The starting design was a 125-residue nanobody that sat against a winged helix-turn-helix domain-containing protein using all three of its CDR loops.

Target sequence: MSTNTKNQTNRILRYLRSGRGITPMSALTRFKCMRLAARIEELRDAGIRIHSRMMNRGGKRFACYSLA

Starting nanobody: QVQLQESGGGLVQPGGSLRLSCAASGFRVSYFTVGWFRQAPGKEREFVAASDEVDGSTNYADSVKGRFTISTDNAKNTVYLQMNSLNSGDTAVYYCAADQSNVVASPDESDYYYWGQGTQVTVSS

Modelled complex:
Amino acid sequence: MSTNTKNQTNRILRYLRSGRGITPMSALTRFKCMRLAARIEELRDAGIRIHSRMMNRGGKRFACYSLA
Amino acid sequence: QVQLQESGGGLVQPGGSLRLSCAASGFRVSYFTVGWFRQAPGKEREFVAASDEVDGSTNYADSVKGRFTISTDNAKNTVYLQMNSLNSGDTAVYYCAADQSNVVASPDESDYYYWGQGTQVTVSS
Repeated sequence: MSTNTKNQTNRILRYLRSGRGITPMSALTRFKCMRLAARIEELRDAGIRIHSRMMNRGGKRFACYSLA
Repeated sequence: QVQLQESGGGLVQPGGSLRLSCAASGFRVSYFTVGWFRQAPGKEREFVAASDEVDGSTNYADSVKGRFTISTDNAKNTVYLQMNSLNSGDTAVYYCAADQSNVVASPDESDYYYWGQGTQVTVSS
């Protein structure tokens, strides 16, 4: 649990709290987070309810996460 | 599965102090807004204090500023309300509440999804 990883998890949670969904690309560009799914799992382990939805853009499939 | 359990209420003399505890299970308090509300007999429930460690925010009702302090022990997953300089106007049932949503340290009870059962605080001469 590095300080950098904990800071990423907090920033991602703040972003989700705004009512927006987050994708691997936006997590990377906004928060330099290379492993969004791991951060989401940490939040879920902490009791945060998070929906996931599969998206398709440009022939690529990826998850979009939002607060439930 | 989420539970909030308040404790630490009781009878205290005016000018005295009490510390309330809110033990949480099913979620980590460090990722939630956690608040305290109170309800005196015959009155509507009112905001007391709230904190959110993700945002680094605290919020206090004007009537308790300088007298009450909210704090968190993450190892025990417990939020505290230290109440000093108590007076008869502080007599109430105190409730702990929590939410994962976007209204950080909100003074509005409608922004909180999870609630405890309450603990009685009585300030009497």

Residues are numbered sequentially along each chain, not by an antibody scheme. In CDR1, Tyr31 lay against target Thr9, Leu13, Leu43 and Ala46, Phe32 covered target Gly47 and Ile48, and Arg28 shared a backbone hydrogen bond with target Ala46. In CDR2, Asp52 formed a salt bridge with target Arg17, while Val54 rested on target Leu13, Arg14 and Arg17. From CDR3, Gln100 reached target Ile48 and Arg49, and Asn102 met target Arg17. Every structure, gain, loss and neutral result described here was computed rather than measured.

In the Phe32Trp mutant, predicted binding was far weaker than in the starting design, which remained the running best. Phenylalanine had fitted against target Gly47 and Ile48, but with tryptophan the nanobody could not be placed reliably. The larger ring may have needed more room than this site offered.

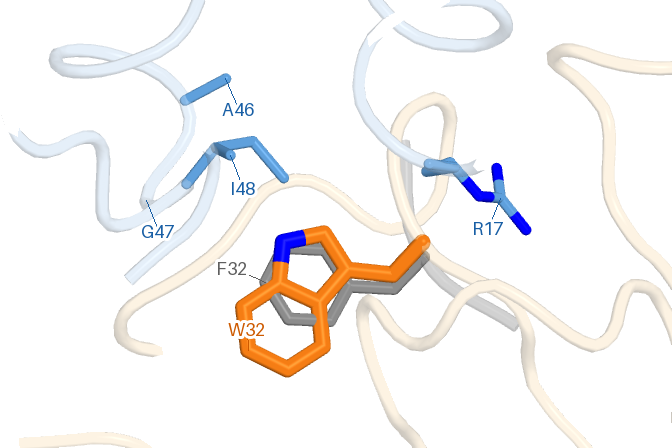
The Phe32Trp swap, with the old side chain in gray, the new one in orange, and target Arg17, Ala46, Gly47 and Ile48 in blue. Only one of the repeated predictions is pictured each time, with dashes for its possible hydrogen bonds; the text counts only contacts that most of the models share.

Where Phe27Leu was made, predicted affinity climbed, and this mutant became the running best. Both side chains only grazed target Ala46 and Gly47, so direct contacts did not explain the gain. Leucine may have supported the shape of CDR1 better while keeping the position hydrophobic.

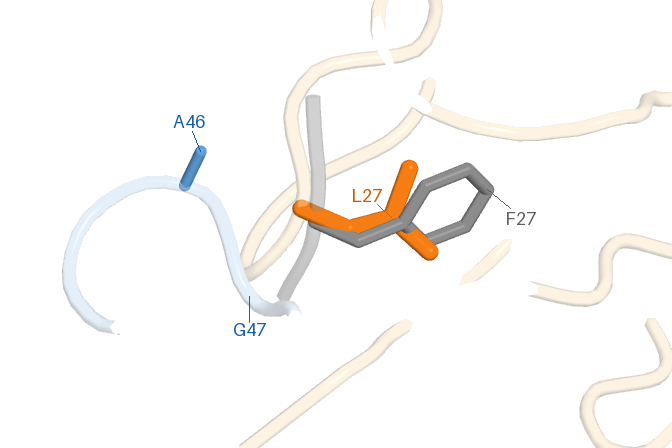
The Phe27Leu swap beside target Ala46 and Gly47.

The Tyr114Asn swap in CDR3 reduced modelled affinity and was dropped. Tyrosine had brushed target Gly47 and Arg49, whereas the shorter asparagine kept no steady contact, suggesting that reach mattered here. A new hydrogen bond between binder Ser30 and target Lys6 apparently did not compensate.

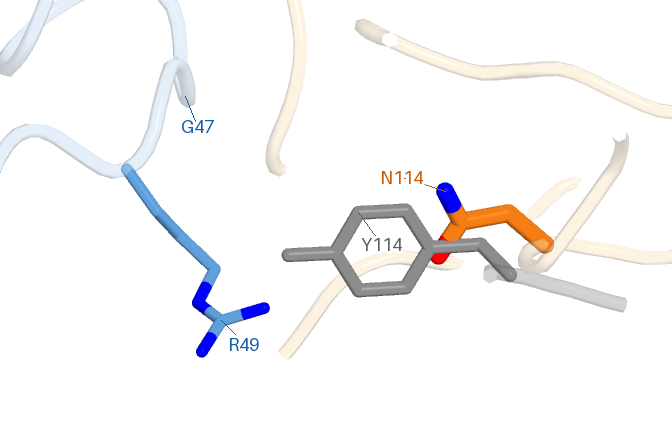
The Tyr114Asn swap with target Gly47 and Arg49.

Predicted affinity for the Asp52Arg mutant went down sharply. The swap replaced the acidic CDR2 partner of target Arg17 with another positive charge, and no dependable binding arrangement emerged. An attraction had probably become a repulsion.

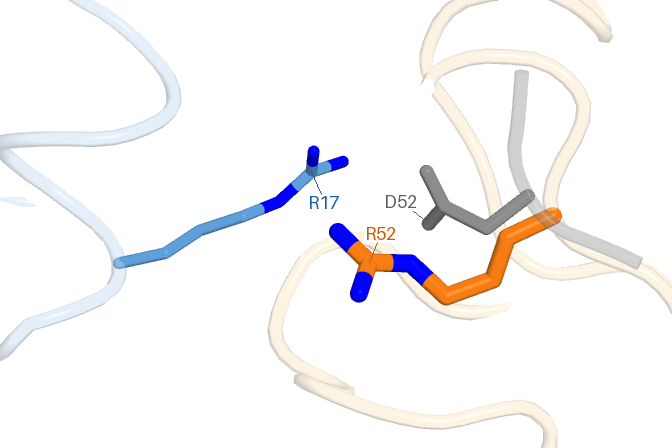
The Asp52Arg swap and target Arg17.

Relative to the running best, Ser30Arg made the computed interaction neither appreciably stronger nor weaker, and it was not kept. This CDR1 serine had scarcely met target Lys6, and arginine brought a like charge close to it. Binder Val54 meanwhile gained contact with target Asn10, perhaps offsetting any repulsion.

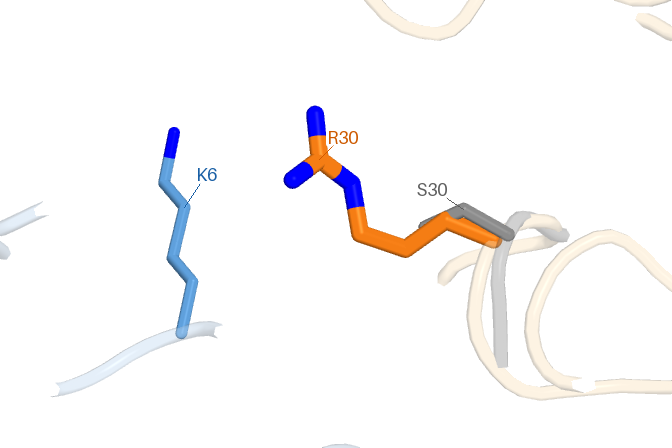
The Ser30Arg swap near target Lys6.

In the Asp55Ile mutant, predicted binding was stronger than in the running best, and the swap was carried forward. Despite its complementary charge, this CDR2 aspartate had hardly touched target Arg14. Isoleucine lay against that residue, plausibly exploiting the hydrocarbon stretch of the arginine side chain. Around target Arg17, binder Gln100 gained a backbone hydrogen bond, Asn102 exchanged its earlier contacts for one, and Val103 took over the packing. Binder Val54 lost its backbone hydrogen bond to target Arg14.

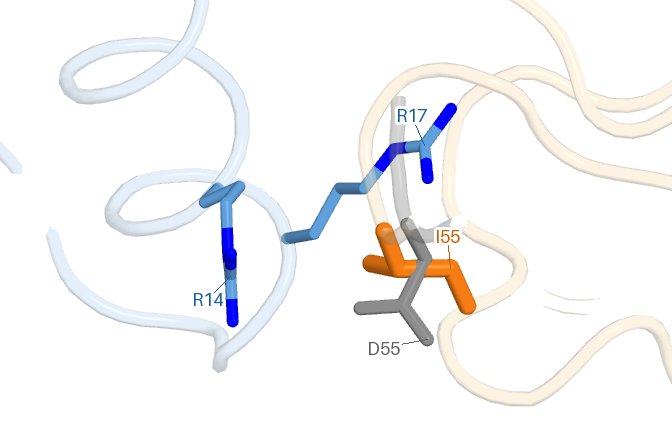
The Asp55Ile swap with target Arg14 and Arg17.

Where Val54Glu was introduced, expected affinity fell steeply. Valine had nestled against target Arg14 and Arg17, and although glutamate might seem a natural partner for them, the mutant had no trustworthy placement. This CDR2 site appeared to favor compact nonpolar contact over charge pairing.

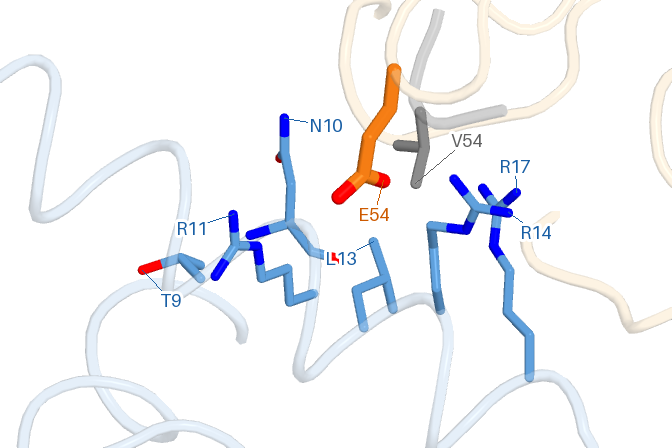
Val54Glu laid onto the earlier design's pose, with target Thr9, Asn10, Arg11, Leu13, Arg14 and Arg17.

The Tyr31Asp swap greatly reduced predicted affinity and left the binding mode uncertain. In the running best, the tyrosine spanned target Thr9, Leu13, Leu43, Ala46 and Ile48. A short, charged aspartate would cover little of this largely hydrophobic patch and would probably be costly to bury there.

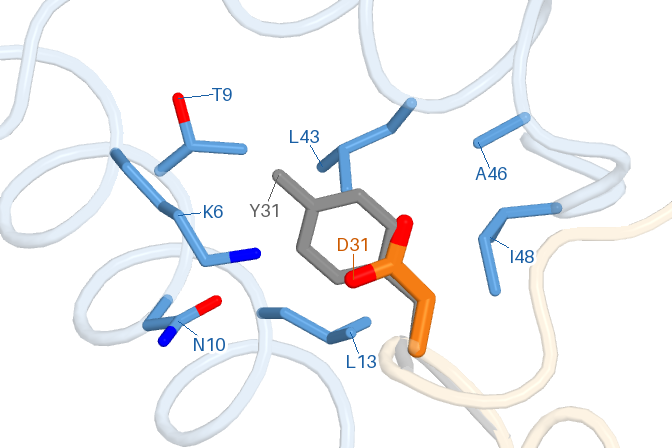
Tyr31Asp laid onto the earlier design's pose, with target Lys6, Thr9, Asn10, Leu13, Leu43, Ala46 and Ile48.

Computed affinity for the Leu27Asn mutant dropped a long way, with no convincing complex. Leucine's glancing contact with target Ala46 and Gly47 seemed too slight to account for this. Since phenylalanine had also supported a defined interface, CDR1 may have needed a hydrophobic residue here to hold its shape.

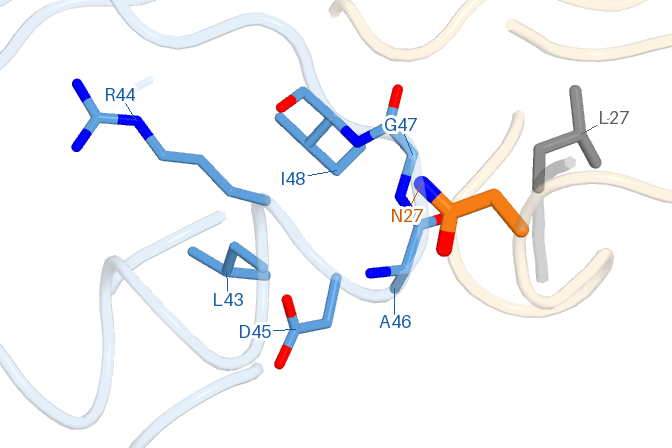
Leu27Asn laid onto the earlier design's pose, with target residues Leu43 through Ile48.

Relative to the running best, Phe32Ser together with Asp52Ser made the predicted interaction far weaker. The pair removed both the ring over target Gly47 and Ile48 and the charge that paired with target Arg17, and the nanobody's position became uncertain. The loss could not be apportioned between the swaps.

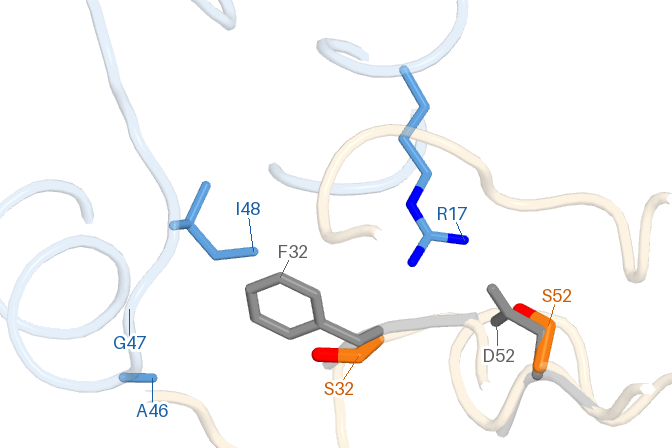
Phe32Ser and Asp52Ser laid onto the earlier design's pose, with target Arg17, Ala46, Gly47 and Ile48.

In the Arg28Lys mutant, modelled binding was far weaker than in the running best. Lysine kept the positive charge in CDR1, along with the packing and backbone hydrogen bond at target Ala46. At target Arg17, however, binder Asn102 traded its backbone hydrogen bond for packing, and binder Val103 lost contact. These shifts did not clearly explain so large a decline.

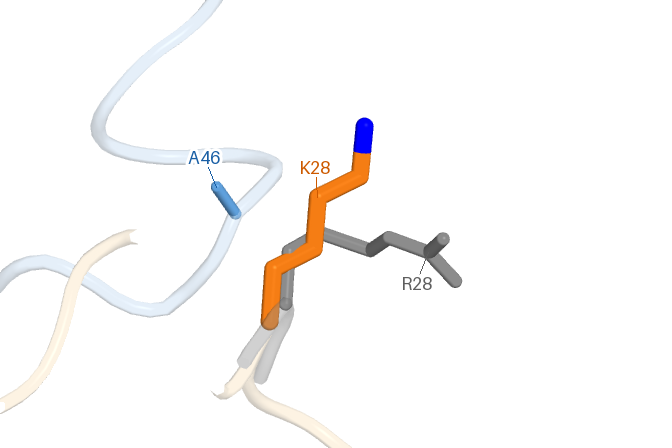
The Arg28Lys swap beside target Ala46.

Where Tyr113Asp was made in CDR3, predicted affinity fell heavily. Tyrosine had lain against target Arg49, and aspartate formed a salt bridge with it instead. Binder Val54 also regained contacts with target Leu13 and Arg14. The broad aromatic surface was apparently worth more here than an ion pair.

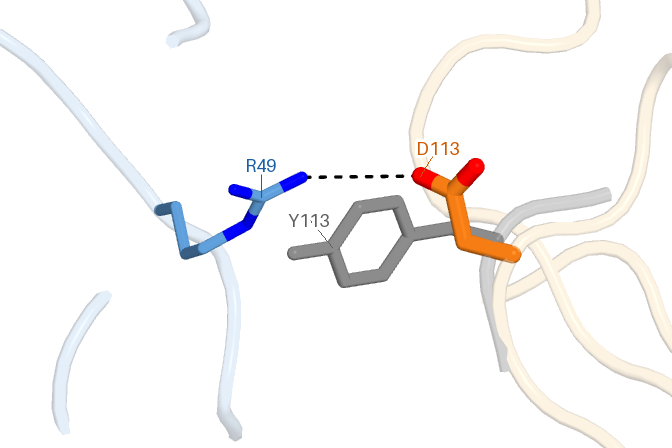
The Tyr113Asp swap and target Arg49.

The Gly56Asp swap enhanced computed affinity and joined the running best. Neither residue touched the target steadily, but nearby binder Val54 recovered its packing against target Leu13 and its backbone hydrogen bond to target Arg14. Replacing a flexible glycine may have steadied CDR2, although the same recovered contacts had not rescued Tyr113Asp.

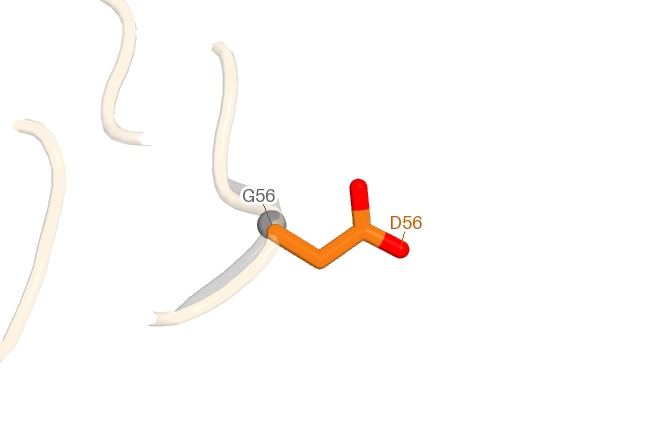
The Gly56Asp swap, with no target residue close enough to be drawn.

Predicted affinity for the mutant combining Asn102Leu and Val103Thr went up, and both CDR3 swaps were retained. Leucine preserved the backbone hydrogen bond to target Arg17, and threonine leaned on that arginine as valine had. The unchanged contacts offered no explanation, and neither swap could be credited alone.

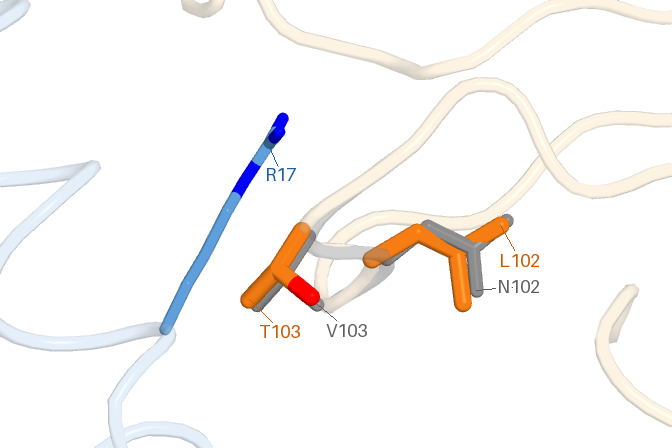
The Asn102Leu and Val103Thr swaps with target Arg17.

Relative to the running best, Gly26Ala left the modelled interaction about as strong, and it was not adopted. Glycine and alanine both just skimmed target Ala46 and Gly47, suggesting that this edge of CDR1 tolerated a methyl group without benefiting from it.

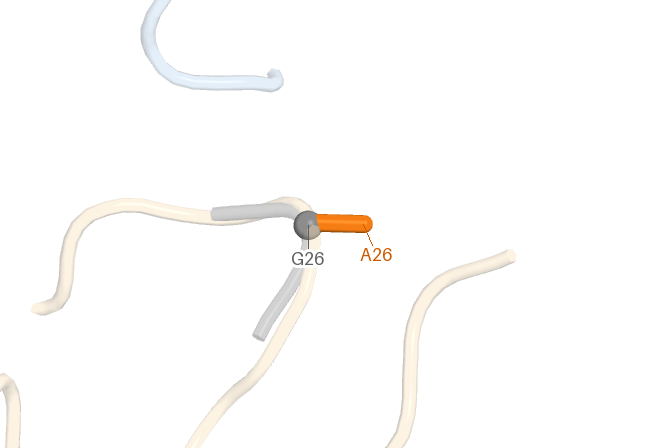
The Gly26Ala swap, with no target residue near enough to appear.

In the Leu102Trp mutant, predicted binding was far weaker than in the running best. The backbone hydrogen bond to target Arg17 survived, so the contacts left the loss unexplained. Tryptophan may have been too bulky for a CDR3 position that accommodated asparagine and leucine.

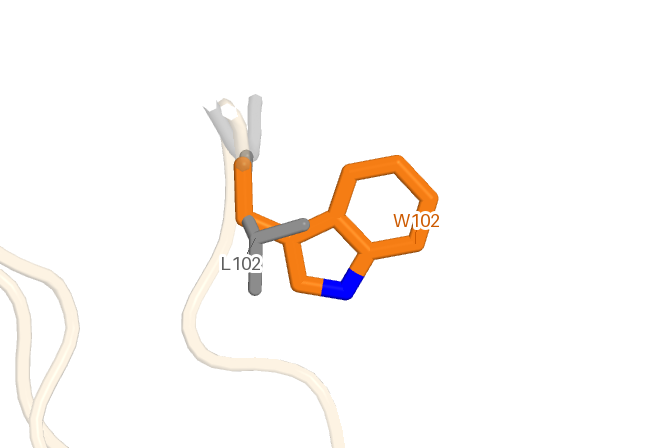
The Leu102Trp swap, with no target residue within drawing range.

The best design overall carried Phe27Leu, Asp55Ile, Gly56Asp, Asn102Leu and Val103Thr. It was predicted to bind far better than the starting nanobody, through a confidently modelled interface.

Final nanobody: QVQLQESGGGLVQPGGSLRLSCAASGLRVSYFTVGWFRQAPGKEREFVAASDEVIDSTNYADSVKGRFTISTDNAKNTVYLQMNSLNSGDTAVYYCAADQSLTVASPDESDYYYWGQGTQVTVSS

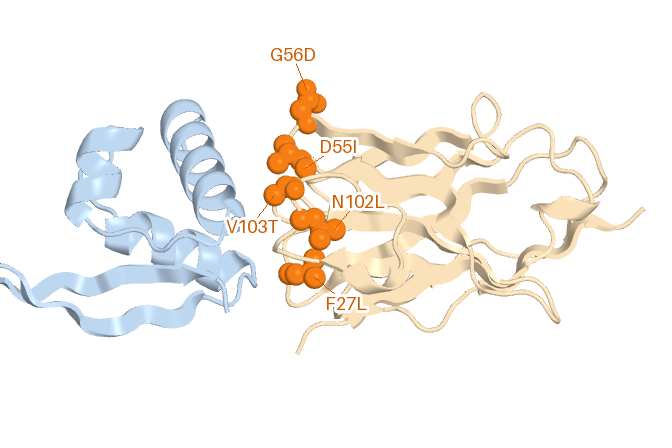
The whole final complex, with the target in pale blue, the binder in pale orange and the side chains that differ from the start as orange spheres.

Taken together, the predictions favored a binder that covered the target's hydrophobic patch and surrounded target Arg17. Binder Tyr31 and Phe32 supplied the aromatic cover, with arginine preferred to lysine at position 28. Acidic binder Asp52 paired with target Arg17, supported by backbone hydrogen bonds from binder Gln100 and Leu102 and packing from Thr103. Target Arg14 was best served by the branched nonpolar side chains of binder Val54 and Ile55, and target Arg49 by binder Tyr113 and Tyr114, the latter hydrogen-bonding to it in the final design. Binder Leu27 and Asp56 were favored despite little or no contact, possibly because they shaped the loops.

The predictions argued against tryptophan at binder positions 32 and 102, polar asparagine at 27 and a positive charge at 52. They also disfavored trading the packing side chains at 31, 54 or 113 for acids, however inviting the target's arginine-rich surface made that seem.